The binder covers a mostly helical face of its target, a Band 7 domain-containing protein from Candida. This face mixes three kinds of surface: greasy patches with an exposed tryptophan, polar stretches rich in threonine and asparagine, and scattered charges of both signs. The binder is a minibinder of three helices, and its first and third helices supply most of the contacts. Everything below, structures and outcomes alike, is a prediction model's opinion of the interface; none of it was measured in a laboratory.

Target sequence: MFARSSLTLRQIQTRYIQRQLSTKPVPQFFQGVSSLPSNKIINFIPQEQQWVIERMGKFNRIAKEGPHFIYPLVEKIRQIHSLKESVLEIPPHNCITSEQDDITIDGVAWLKTTDPYKATYNIDDANFAIGELAQTTMRTEIGNLKFADVIQGRKALNEKIRDVINEAASNWGVECIRYEIKDISKI

Starting binder, the first reference: DRRRYRRRYARRQLREAERIAEEASRNGRIENPIQARYARENLARLRRLIREYRANADSMTSSEASARATGMVIQIVLLKVQMRQAAAEQ

Folding the sequences together gives this model.
Amino acid sequence: MFARSSLTLRQIQTRYIQRQLSTKPVPQFFQGVSSLPSNKIINFIPQEQQWVIERMGKFNRIAKEGPHFIYPLVEKIRQIHSLKESVLEIPPHNCITSEQDDITIDGVAWLKTTDPYKATYNIDDANFAIGELAQTTMRTEIGNLKFADVIQGRKALNEKIRDVINEAASNWGVECIRYEIKDISKI
Amino acid sequence: DRRRYRRRYARRQLREAERIAEEASRNGRIENPIQARYARENLARLRRLIREYRANADSMTSSEASARATGMVIQIVLLKVQMRQAAAEQ
Repeated sequence: MFARSSLTLRQIQTRYIQRQLSTKPVPQFFQGVSSLPSNKIINFIPQEQQWVIERMGKFNRIAKEGPHFIYPLVEKIRQIHSLKESVLEIPPHNCITSEQDDITIDGVAWLKTTDPYKATYNIDDANFAIGELAQTTMRTEIGNLKFADVIQGRKALNEKIRDVINEAASNWGVECIRYEIKDISKI
Repeated sequence: DRRRYRRRYARRQLREAERIAEEASRNGRIENPIQARYARENLARLRRLIREYRANADSMTSSEASARATGMVIQIVLLKVQMRQAAAEQ
């Protein structure tokens, strides 16, 4: 949903702080023109969306489902947020158990936007930030566990990771509804 | 207005980052060597983020300020979790 403004690789660098293990910035392309709906005066907002409306460059309101008057000369649709649950896959990454076993683990997070204001103004890419937090949280929590405990205690891990994610995500207007560890394998 | 909000949000996160970094540096010994390493790495990373934010404060856009704040929030939460674990008997 990002605008057609050119994001340079230098600007992308600041979003990849957790990735300083690689000295190269990772390009983030919003391929194609991500565009807002046309500037109609009367707009009908579907039930699963909320729109952030600015007036004269300032935040004005969150428009919820139904008909809305948007005055195109002074008001602007800043961003449209889906309220639908979305899935974020956490890629496989390496962790070390308390017994110093090397394991590879991945997971899935179910996310939704709960505060479109924060999601618009506090963060540009919540999915990337949550993915980074999930990986580092898993690494930290698994470091306290034996491999057998990781396997047997998967449900408790899922809940702990979800809670840690939500401590950060509340700043970004996003809620992690559920987290699930998927594959676990010894290296 | 939105640019002002983003900068205020980022400065609030910088202040919290500084507080957490100081608190983490004073907190007690972690006996698990893996956890001790992670805690040192997380603290070092937060301190680097603070330095980089300050170094770019005058030149960065409000969007960049928000992005840097995101990195700090991640490290703040991780350090808080680690400090709670080190302090907790539960």

On the target, Tyr117 to Asp124 face the binder's first helix, while Ala129 to Thr136 and Val164 to Trp172 face its third. Thr140 and Asn144 meet the second helix. Each variant is compared with the reference of the moment, which changes only when a variant is predicted to be better.

Q: Tyrosine 9 to leucine, threonine 70 to isoleucine and arginine 84 to phenylalanine are made together. Would this be considered an affinity-maturing change?

A: No, it is predicted to erode affinity badly. Binder Arg84 forms a salt bridge with the target's Glu167, and Phe84 finds no steady partner, though binder Lys80 picks up that glutamate. Ile70 keeps the target's Ile123 but loses Trp172, while Leu9 still touches Asn122. Losing the charge at 84 probably hurts, but the three substitutions can't be separated.

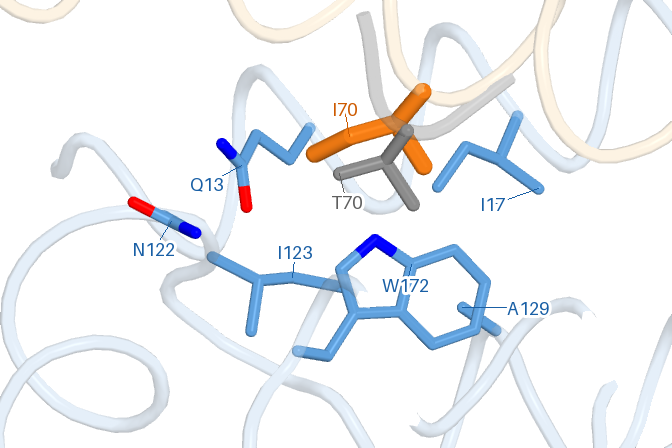
Threonine 70 to isoleucine, old side chain gray and new one orange, near the target's Ile123 and Trp172 in blue. The close-ups each come from a single predicted structure, whose polar contacts are dashed; only those that persist from model to model count as bonds in the text.

Q: Tyrosine 9 to leucine and arginine 84 to phenylalanine return, now with valine 77 to histidine. Would this variant bind the target weaker than the reference, or stronger?

A: Much weaker, by prediction. The model finds no settled placement for it, so there are no new contacts to compare. In the reference, Val77 sits on the third helix against the target's Glu167 and Ala168, beside the Arg84 salt bridge. A more polar histidine is probably a poorer neighbour for Ala168, but the blame is shared.

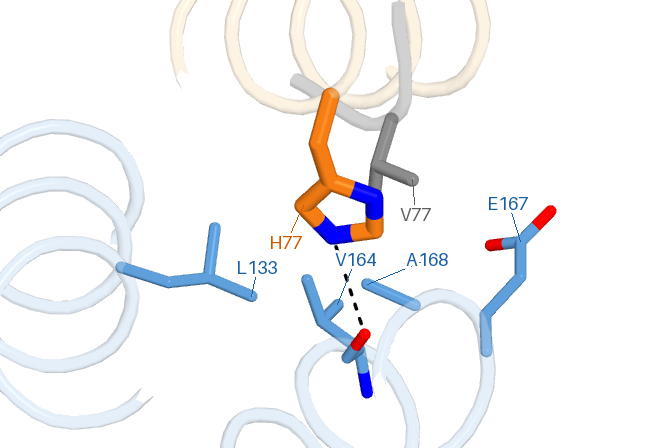
Valine 77 to histidine, beside the target's Glu167 and Ala168.

Q: Arginine 2 to leucine, leucine 49 to alanine and isoleucine 74 to valine are combined. Relative to the reference, is this a tighter or a looser binder of the target?

A: Neither; predicted affinity matches the reference. Arg2, near the start of the first helix, pairs with the target's Glu54 but also sits close to the like-charged Lys76 and Arg78. Leu2 gives up both and keeps Tyr121. Val74 still reaches Trp172 but leaves Ala129 and Leu133, and position 49 matters little to the contacts. Perhaps relief from the like charges offsets the lost salt bridge.

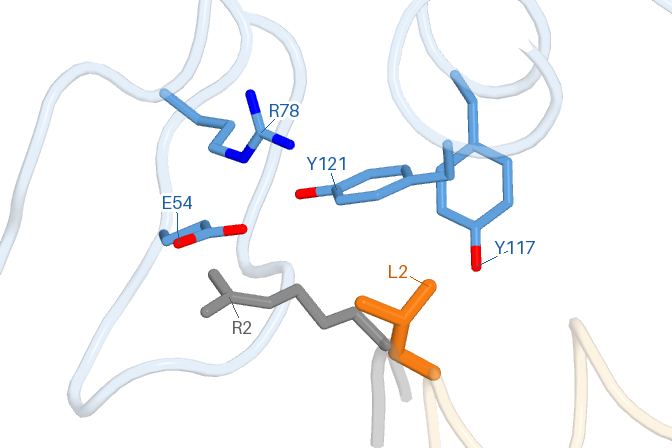
Arginine 2 to leucine, near the target's Glu54, Arg78 and Tyr121.

Q: What verdict would you give isoleucine 34 to alanine, glutamine 35 to histidine and isoleucine 74 to leucine for binding the target?

A: Neutral; predicted binding is flat. Leu74 keeps the target's Leu133 and Trp172, plausibly because it is as large and greasy as isoleucine. Ala34 loses its contact with Ser98. On the second helix, His35 gives up hydrogen bonds to Asn144 and to the backbone of Thr140. The contacts don't show why that loss costs nothing here.

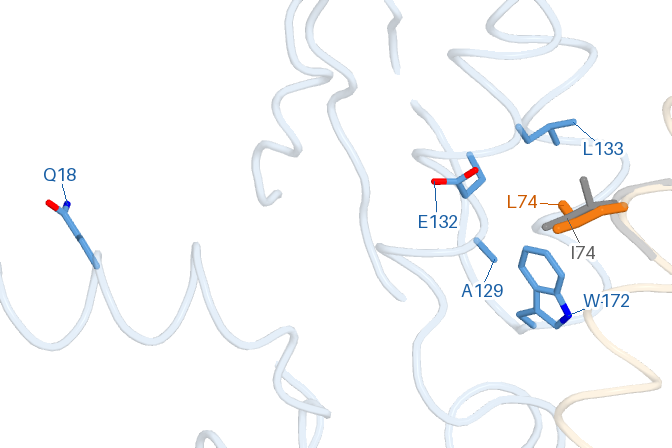
Isoleucine 74 to leucine, among the target's Ala129, Leu133 and Trp172.

Q: With serine 66 to asparagine and glutamine 85 to arginine, is binding to the target tightened or loosened?

A: Tightened, by the model's reckoning. Asn66, on the third helix, keeps the hydrogen bond that Ser66 makes to the backbone of the target's Asn122. At the far end of that helix, Gln85's hydrogen bond to Glu141 becomes a salt bridge from Arg85, although Lys160 lies close with the same charge. The opposite charges at 85 and Glu141 are a likely source of the gain, but neither substitution is tested alone. Both are carried forward, and this variant is the new reference.

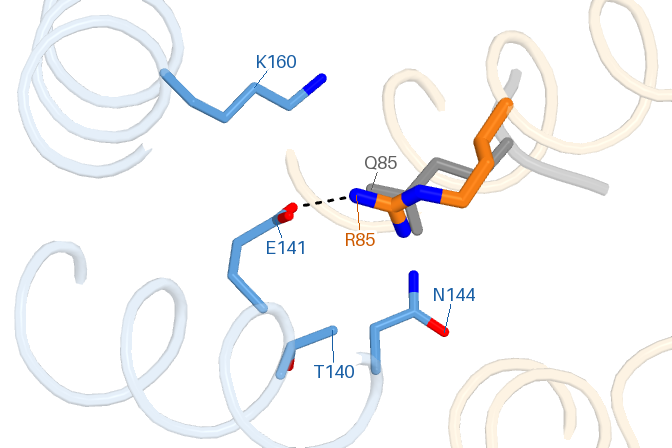
Glutamine 85 to arginine, near the target's Glu141 and Lys160.

Q: How would you describe the impact on binding of asparagine 66 to proline, alanine 67 to arginine and arginine 85 to lysine?

A: Strongly negative, according to the prediction. Pro66 loses the hydrogen bond to the backbone of the target's Asn122. Arg67 trades Ala67's contacts with Gln13 and Tyr16 for a slight touch on Asp124. Lys85 keeps the salt bridge with Glu141. Proline tends to disrupt helices, so it is a reasonable suspect, though not an isolated one.

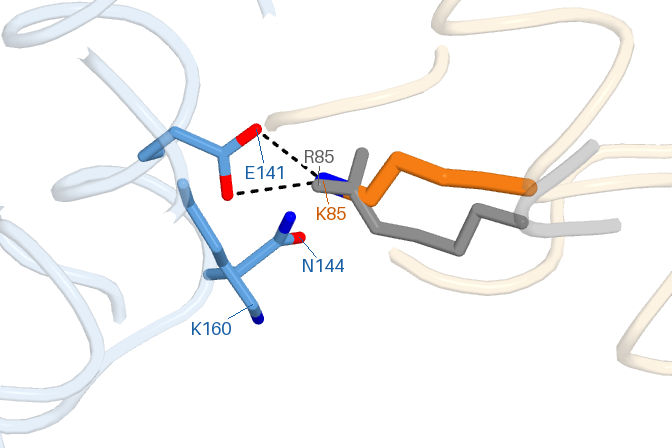
Arginine 85 to lysine, near the target's Glu141 and Lys160.

Q: Would arginine 6 to tyrosine, tyrosine 9 to aspartate and glutamate 64 to threonine be considered an affinity-maturing change?

A: No, a large loss of affinity is predicted. Arg6, on the first helix, forms a salt bridge with the target's Asp124. Tyr6 offers hydrogen bonds to Asp124 and Arg78 and touches Tyr121, yet carries no charge to answer the aspartate, which may be the weakness. Asp9 still meets Asn122, and Thr64 loses only a faint contact with Gln13. Nearby, binder Tyr5 loses its hydrogen bond to Asn122.

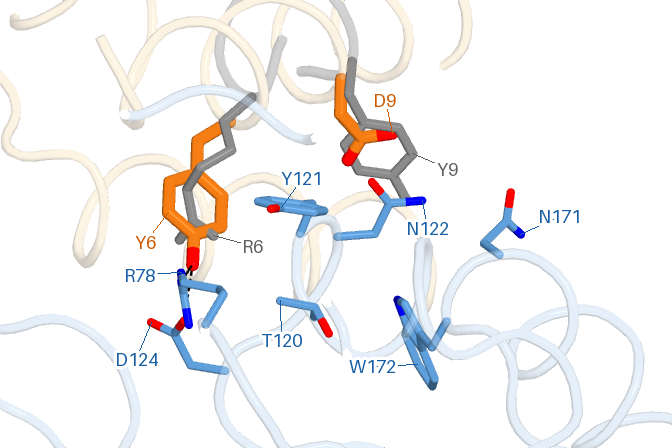
Arginine 6 to tyrosine and tyrosine 9 to aspartate, near the target's Tyr121, Asn122 and Asp124.

Q: Would the variant with aspartate 1 to glutamine and alanine 67 to glutamine bind the target weaker than the reference, or stronger?

A: Probably neither; the two are predicted to be roughly equal. Asp1 only grazes the target's Gly57 and Lys58, and Gln1 touches nothing steadily. Gln67 swaps Gln13 and Tyr16 for light contact with Asp124. Binder Arg2 also loses its salt bridge with Glu54, while Tyr9 gains a hydrogen bond to Trp172. These gains and losses may simply balance.

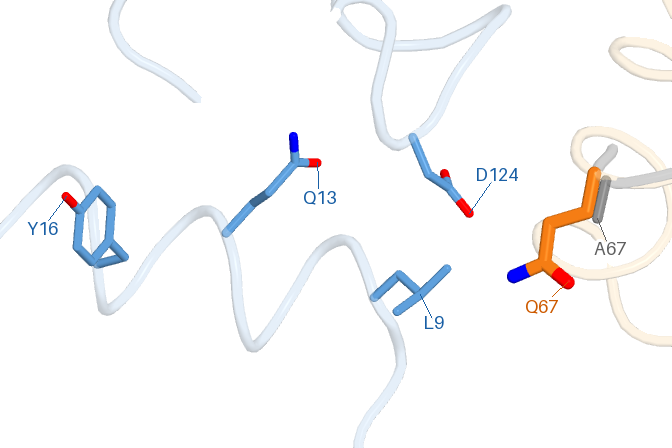
Alanine 67 to glutamine, near the target's Gln13, Tyr16 and Asp124.

Q: Arginine 6 to glutamine, valine 73 to alanine and glutamine 82 to glutamate are made together. Relative to the reference, is this a tighter or a looser binder of the target?

A: Looser, and by a wide predicted margin. Gln6 keeps a hydrogen bond to the target's Asp124 but not the salt bridge, which binder Arg2 now makes instead, leaving Glu54. On the third helix, Val73 rests against Ala168 and Trp172, and Ala73 only grazes the tryptophan. Residue 82 barely changes its light contact with Thr140. The smaller side chain at 73 probably fills the site less well, but its share of the loss is unknown.

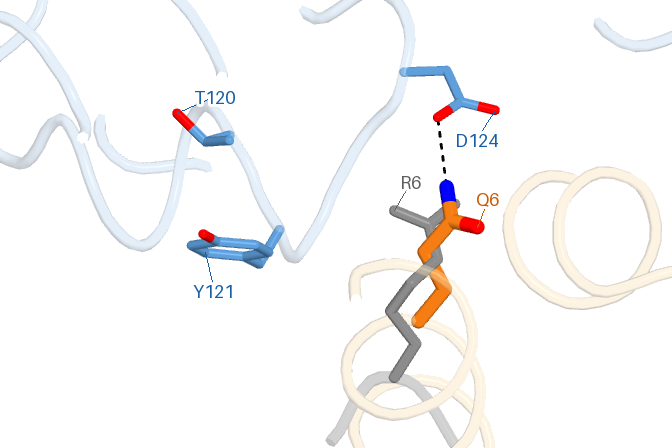
Arginine 6 to glutamine, near the target's Tyr121 and Asp124.

Q: What verdict would you give glutamate 64 to tyrosine, arginine 68 to alanine and glutamine 82 to asparagine for binding the target?

A: Neutral; binding is predicted to stay flat. Tyr64 makes fuller contact with the target's Gln13 than Glu64 does, while Ala68 retains only a trace of Arg68's contact with Leu9. Asn82 drops a faint touch on Thr140. All three sit at the edge of the interface, which may be why so little changes.

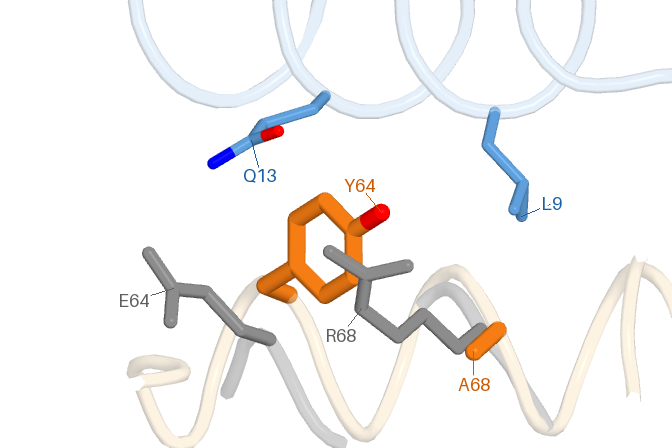
Glutamate 64 to tyrosine and arginine 68 to alanine, near the target's Leu9 and Gln13.

Q: With tyrosine 9 to phenylalanine, arginine 45 to glutamine and glutamate 52 to methionine, is binding to the target tightened or loosened?

A: Seemingly neither, in the model's view. Phe9 keeps the target's Asn122 and adds Asn171. It retains the aromatic ring and loses only the hydroxyl, which suggests that the hydroxyl is not essential. Gln45 brushes Leu9, and position 52 makes no steady contact before or after. Arg2 switches its salt bridge from Glu54 to Asp124, and Tyr5 loses its hydrogen bond to Asn122.

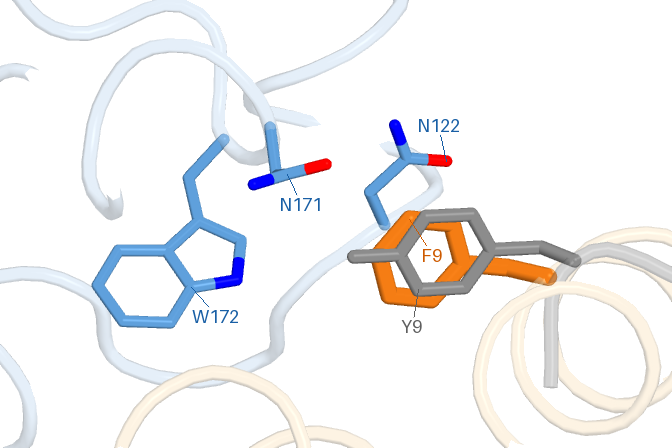
Tyrosine 9 to phenylalanine, near the target's Asn122, Asn171 and Trp172.

Q: How would you describe the impact on binding of asparagine 32 to aspartate, glutamine 35 to arginine and arginine 45 to valine?

A: Negative, the prediction says, though not drastically so. Asn32 and Gln35 both hydrogen-bond to the target's Asn144, and Gln35 also bonds to the backbone of Thr140. Asp32 loses its contact, and Arg35 only skims Asn144. Val45 gains slight touches on Leu9 and Arg10. Losing several polar contacts around Asn144 at once plausibly weakens this corner.

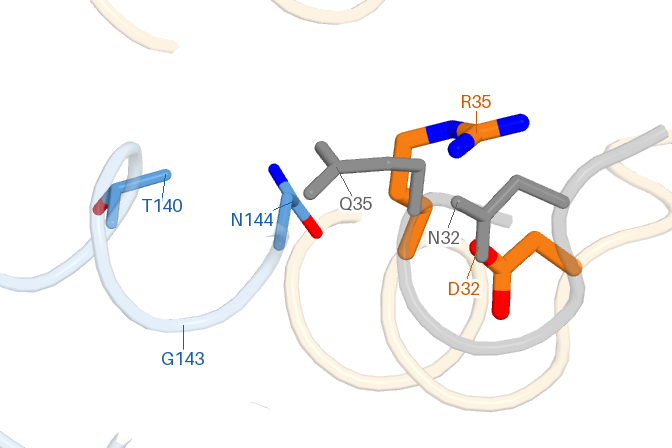
Glutamine 35 to arginine and asparagine 32 to aspartate, near the target's Thr140 and Asn144.

Q: Would aspartate 1 to tyrosine with glutamine 35 to histidine be considered an affinity-maturing change?

A: No, it is predicted to erode affinity severely. The model reaches no trustworthy placement, so the new contacts can't be read. Histidine 35 also appears in an earlier variant with flat affinity, although against a different reference. That casts some suspicion on the bulky Tyr1, which replaces a small acidic residue near the target's Lys58, but the pair isn't separated.

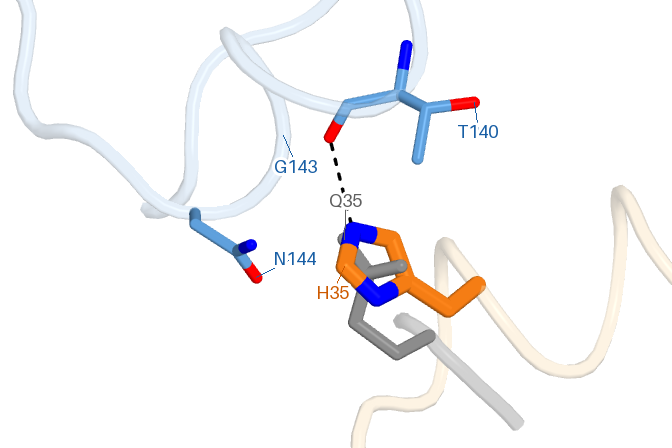
Glutamine 35 to histidine, near the target's Thr140 and Asn144.

Q: Would the variant with glutamate 52 to lysine and valine 73 to leucine bind the target weaker than the reference, or stronger?

A: Much weaker, as modelled. Leu73 keeps the target's Trp172 but exchanges Ala168 for Asn171. Position 52 makes no steady contact with either residue, so the change at 73 is the likelier culprit. Leucine is larger than valine and may fit this spot poorly. Elsewhere, Gln35 loses its hydrogen bond to the backbone of Thr140.

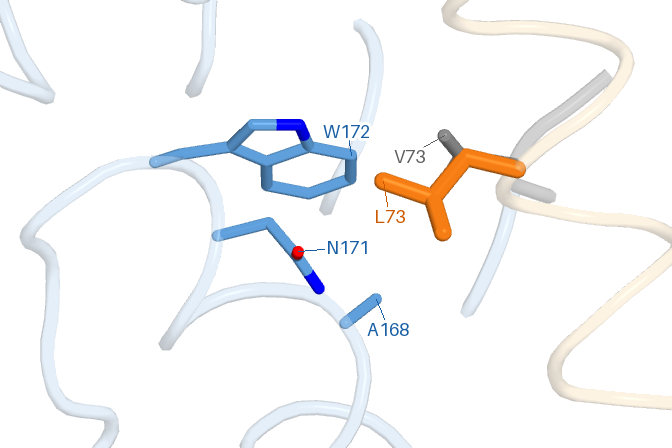
Valine 73 to leucine, near the target's Ala168, Asn171 and Trp172.

Q: Arginine 2 to leucine is tried again, now with glutamate 22 to alanine and alanine 65 to leucine. Relative to the reference, is this a tighter or a looser binder of the target?

A: Tighter, by prediction. Leu2 gives up the salt bridge with the target's Glu54, along with the crowding of like charge at Arg78, and touches Tyr121 only lightly. Positions 22 and 65 make no steady contact before or after. Asn66 gains contacts with Ile123 and Asp124, including a hydrogen bond to the backbone of Asp124. Those additions may help, but the contacts don't show which substitution matters. All three are carried forward, and this variant becomes the reference.

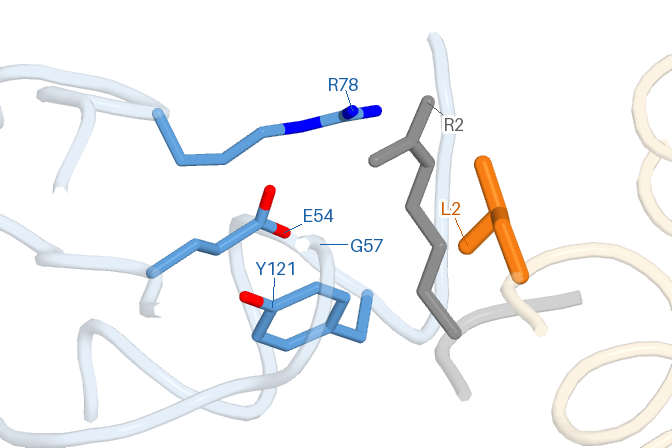
Arginine 2 to leucine, near the target's Glu54, Arg78 and Tyr121.

Q: What verdict would you give arginine 6 to alanine, valine 77 to arginine and arginine 85 to lysine for binding the target?

A: Unfavourable; binding is predicted to drop sharply. No reliable placement emerges. In the reference, Arg6 holds the target's Asp124 and the backbone of Tyr121, Val77 lies against Glu167 and Ala168, and Arg85 pairs with Glu141. Ala6 can do none of Arg6's polar work, a probable part of the loss, though all three sites change together.

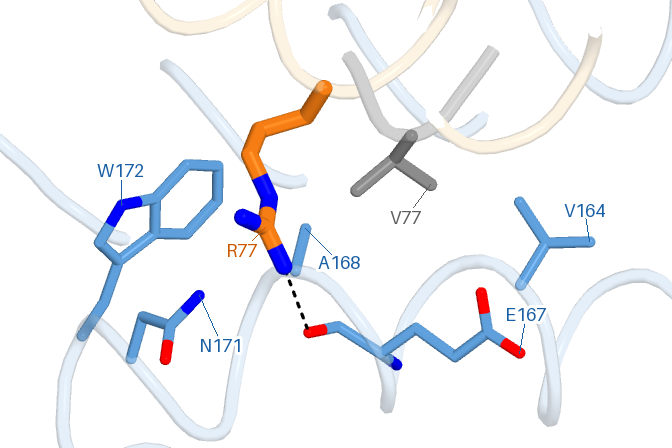
Valine 77 to arginine, near the target's Glu167, Ala168 and Trp172.

The best design overall is therefore the reference that carries arginine 2 to leucine, glutamate 22 to alanine, alanine 65 to leucine, serine 66 to asparagine and glutamine 85 to arginine. It is predicted to bind far better than the starting binder.

Best design: DLRRYRRRYARRQLREAERIAAEASRNGRIENPIQARYARENLARLRRLIREYRANADSMTSSELNARATGMVIQIVLLKVQMRRAAAEQ

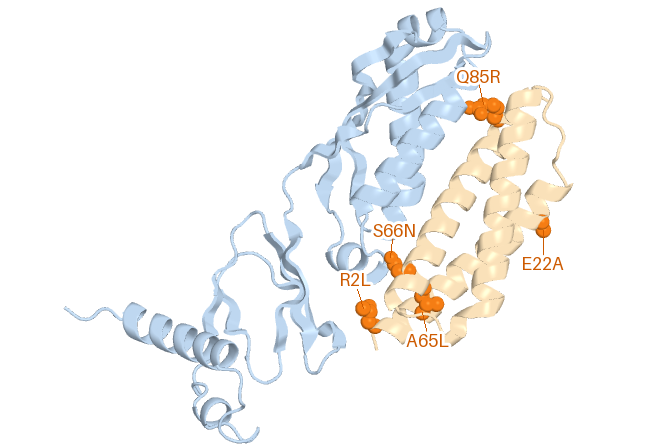
The whole complex, target pale blue and binder pale orange, with the side chains that differ from the start as orange spheres.

What does this target want from a binder? The predictions favor arginine at binder position 6, facing Asp124. Tyrosine, glutamine and alanine there all appear in variants that fall far behind, though always with other substitutions. They also favor arginine at 84 opposite Glu167 and at 85 opposite Glu141. Lysine at 85 appears only in losing combinations, so its own effect remains open.

Along the third helix, small greasy side chains suit the surface around Ala168 and Trp172. Valine is the safest choice at 73 and 77, since every variant that changes either one loses badly. Position 74 is more forgiving and accepts valine or leucine.

Position 9 appears to want an aromatic ring, since phenylalanine holds level while leucine and aspartate occur only in losing company. Asparagine at 66 reaches the backbone near Asn122, and proline there is best avoided. Glutamine at 35 is a sound default; histidine gives mixed results, and arginine appears in a weaker variant. Position 2 can do without its positive charge. At position 1, glutamine is tolerated, while tyrosine is a risk.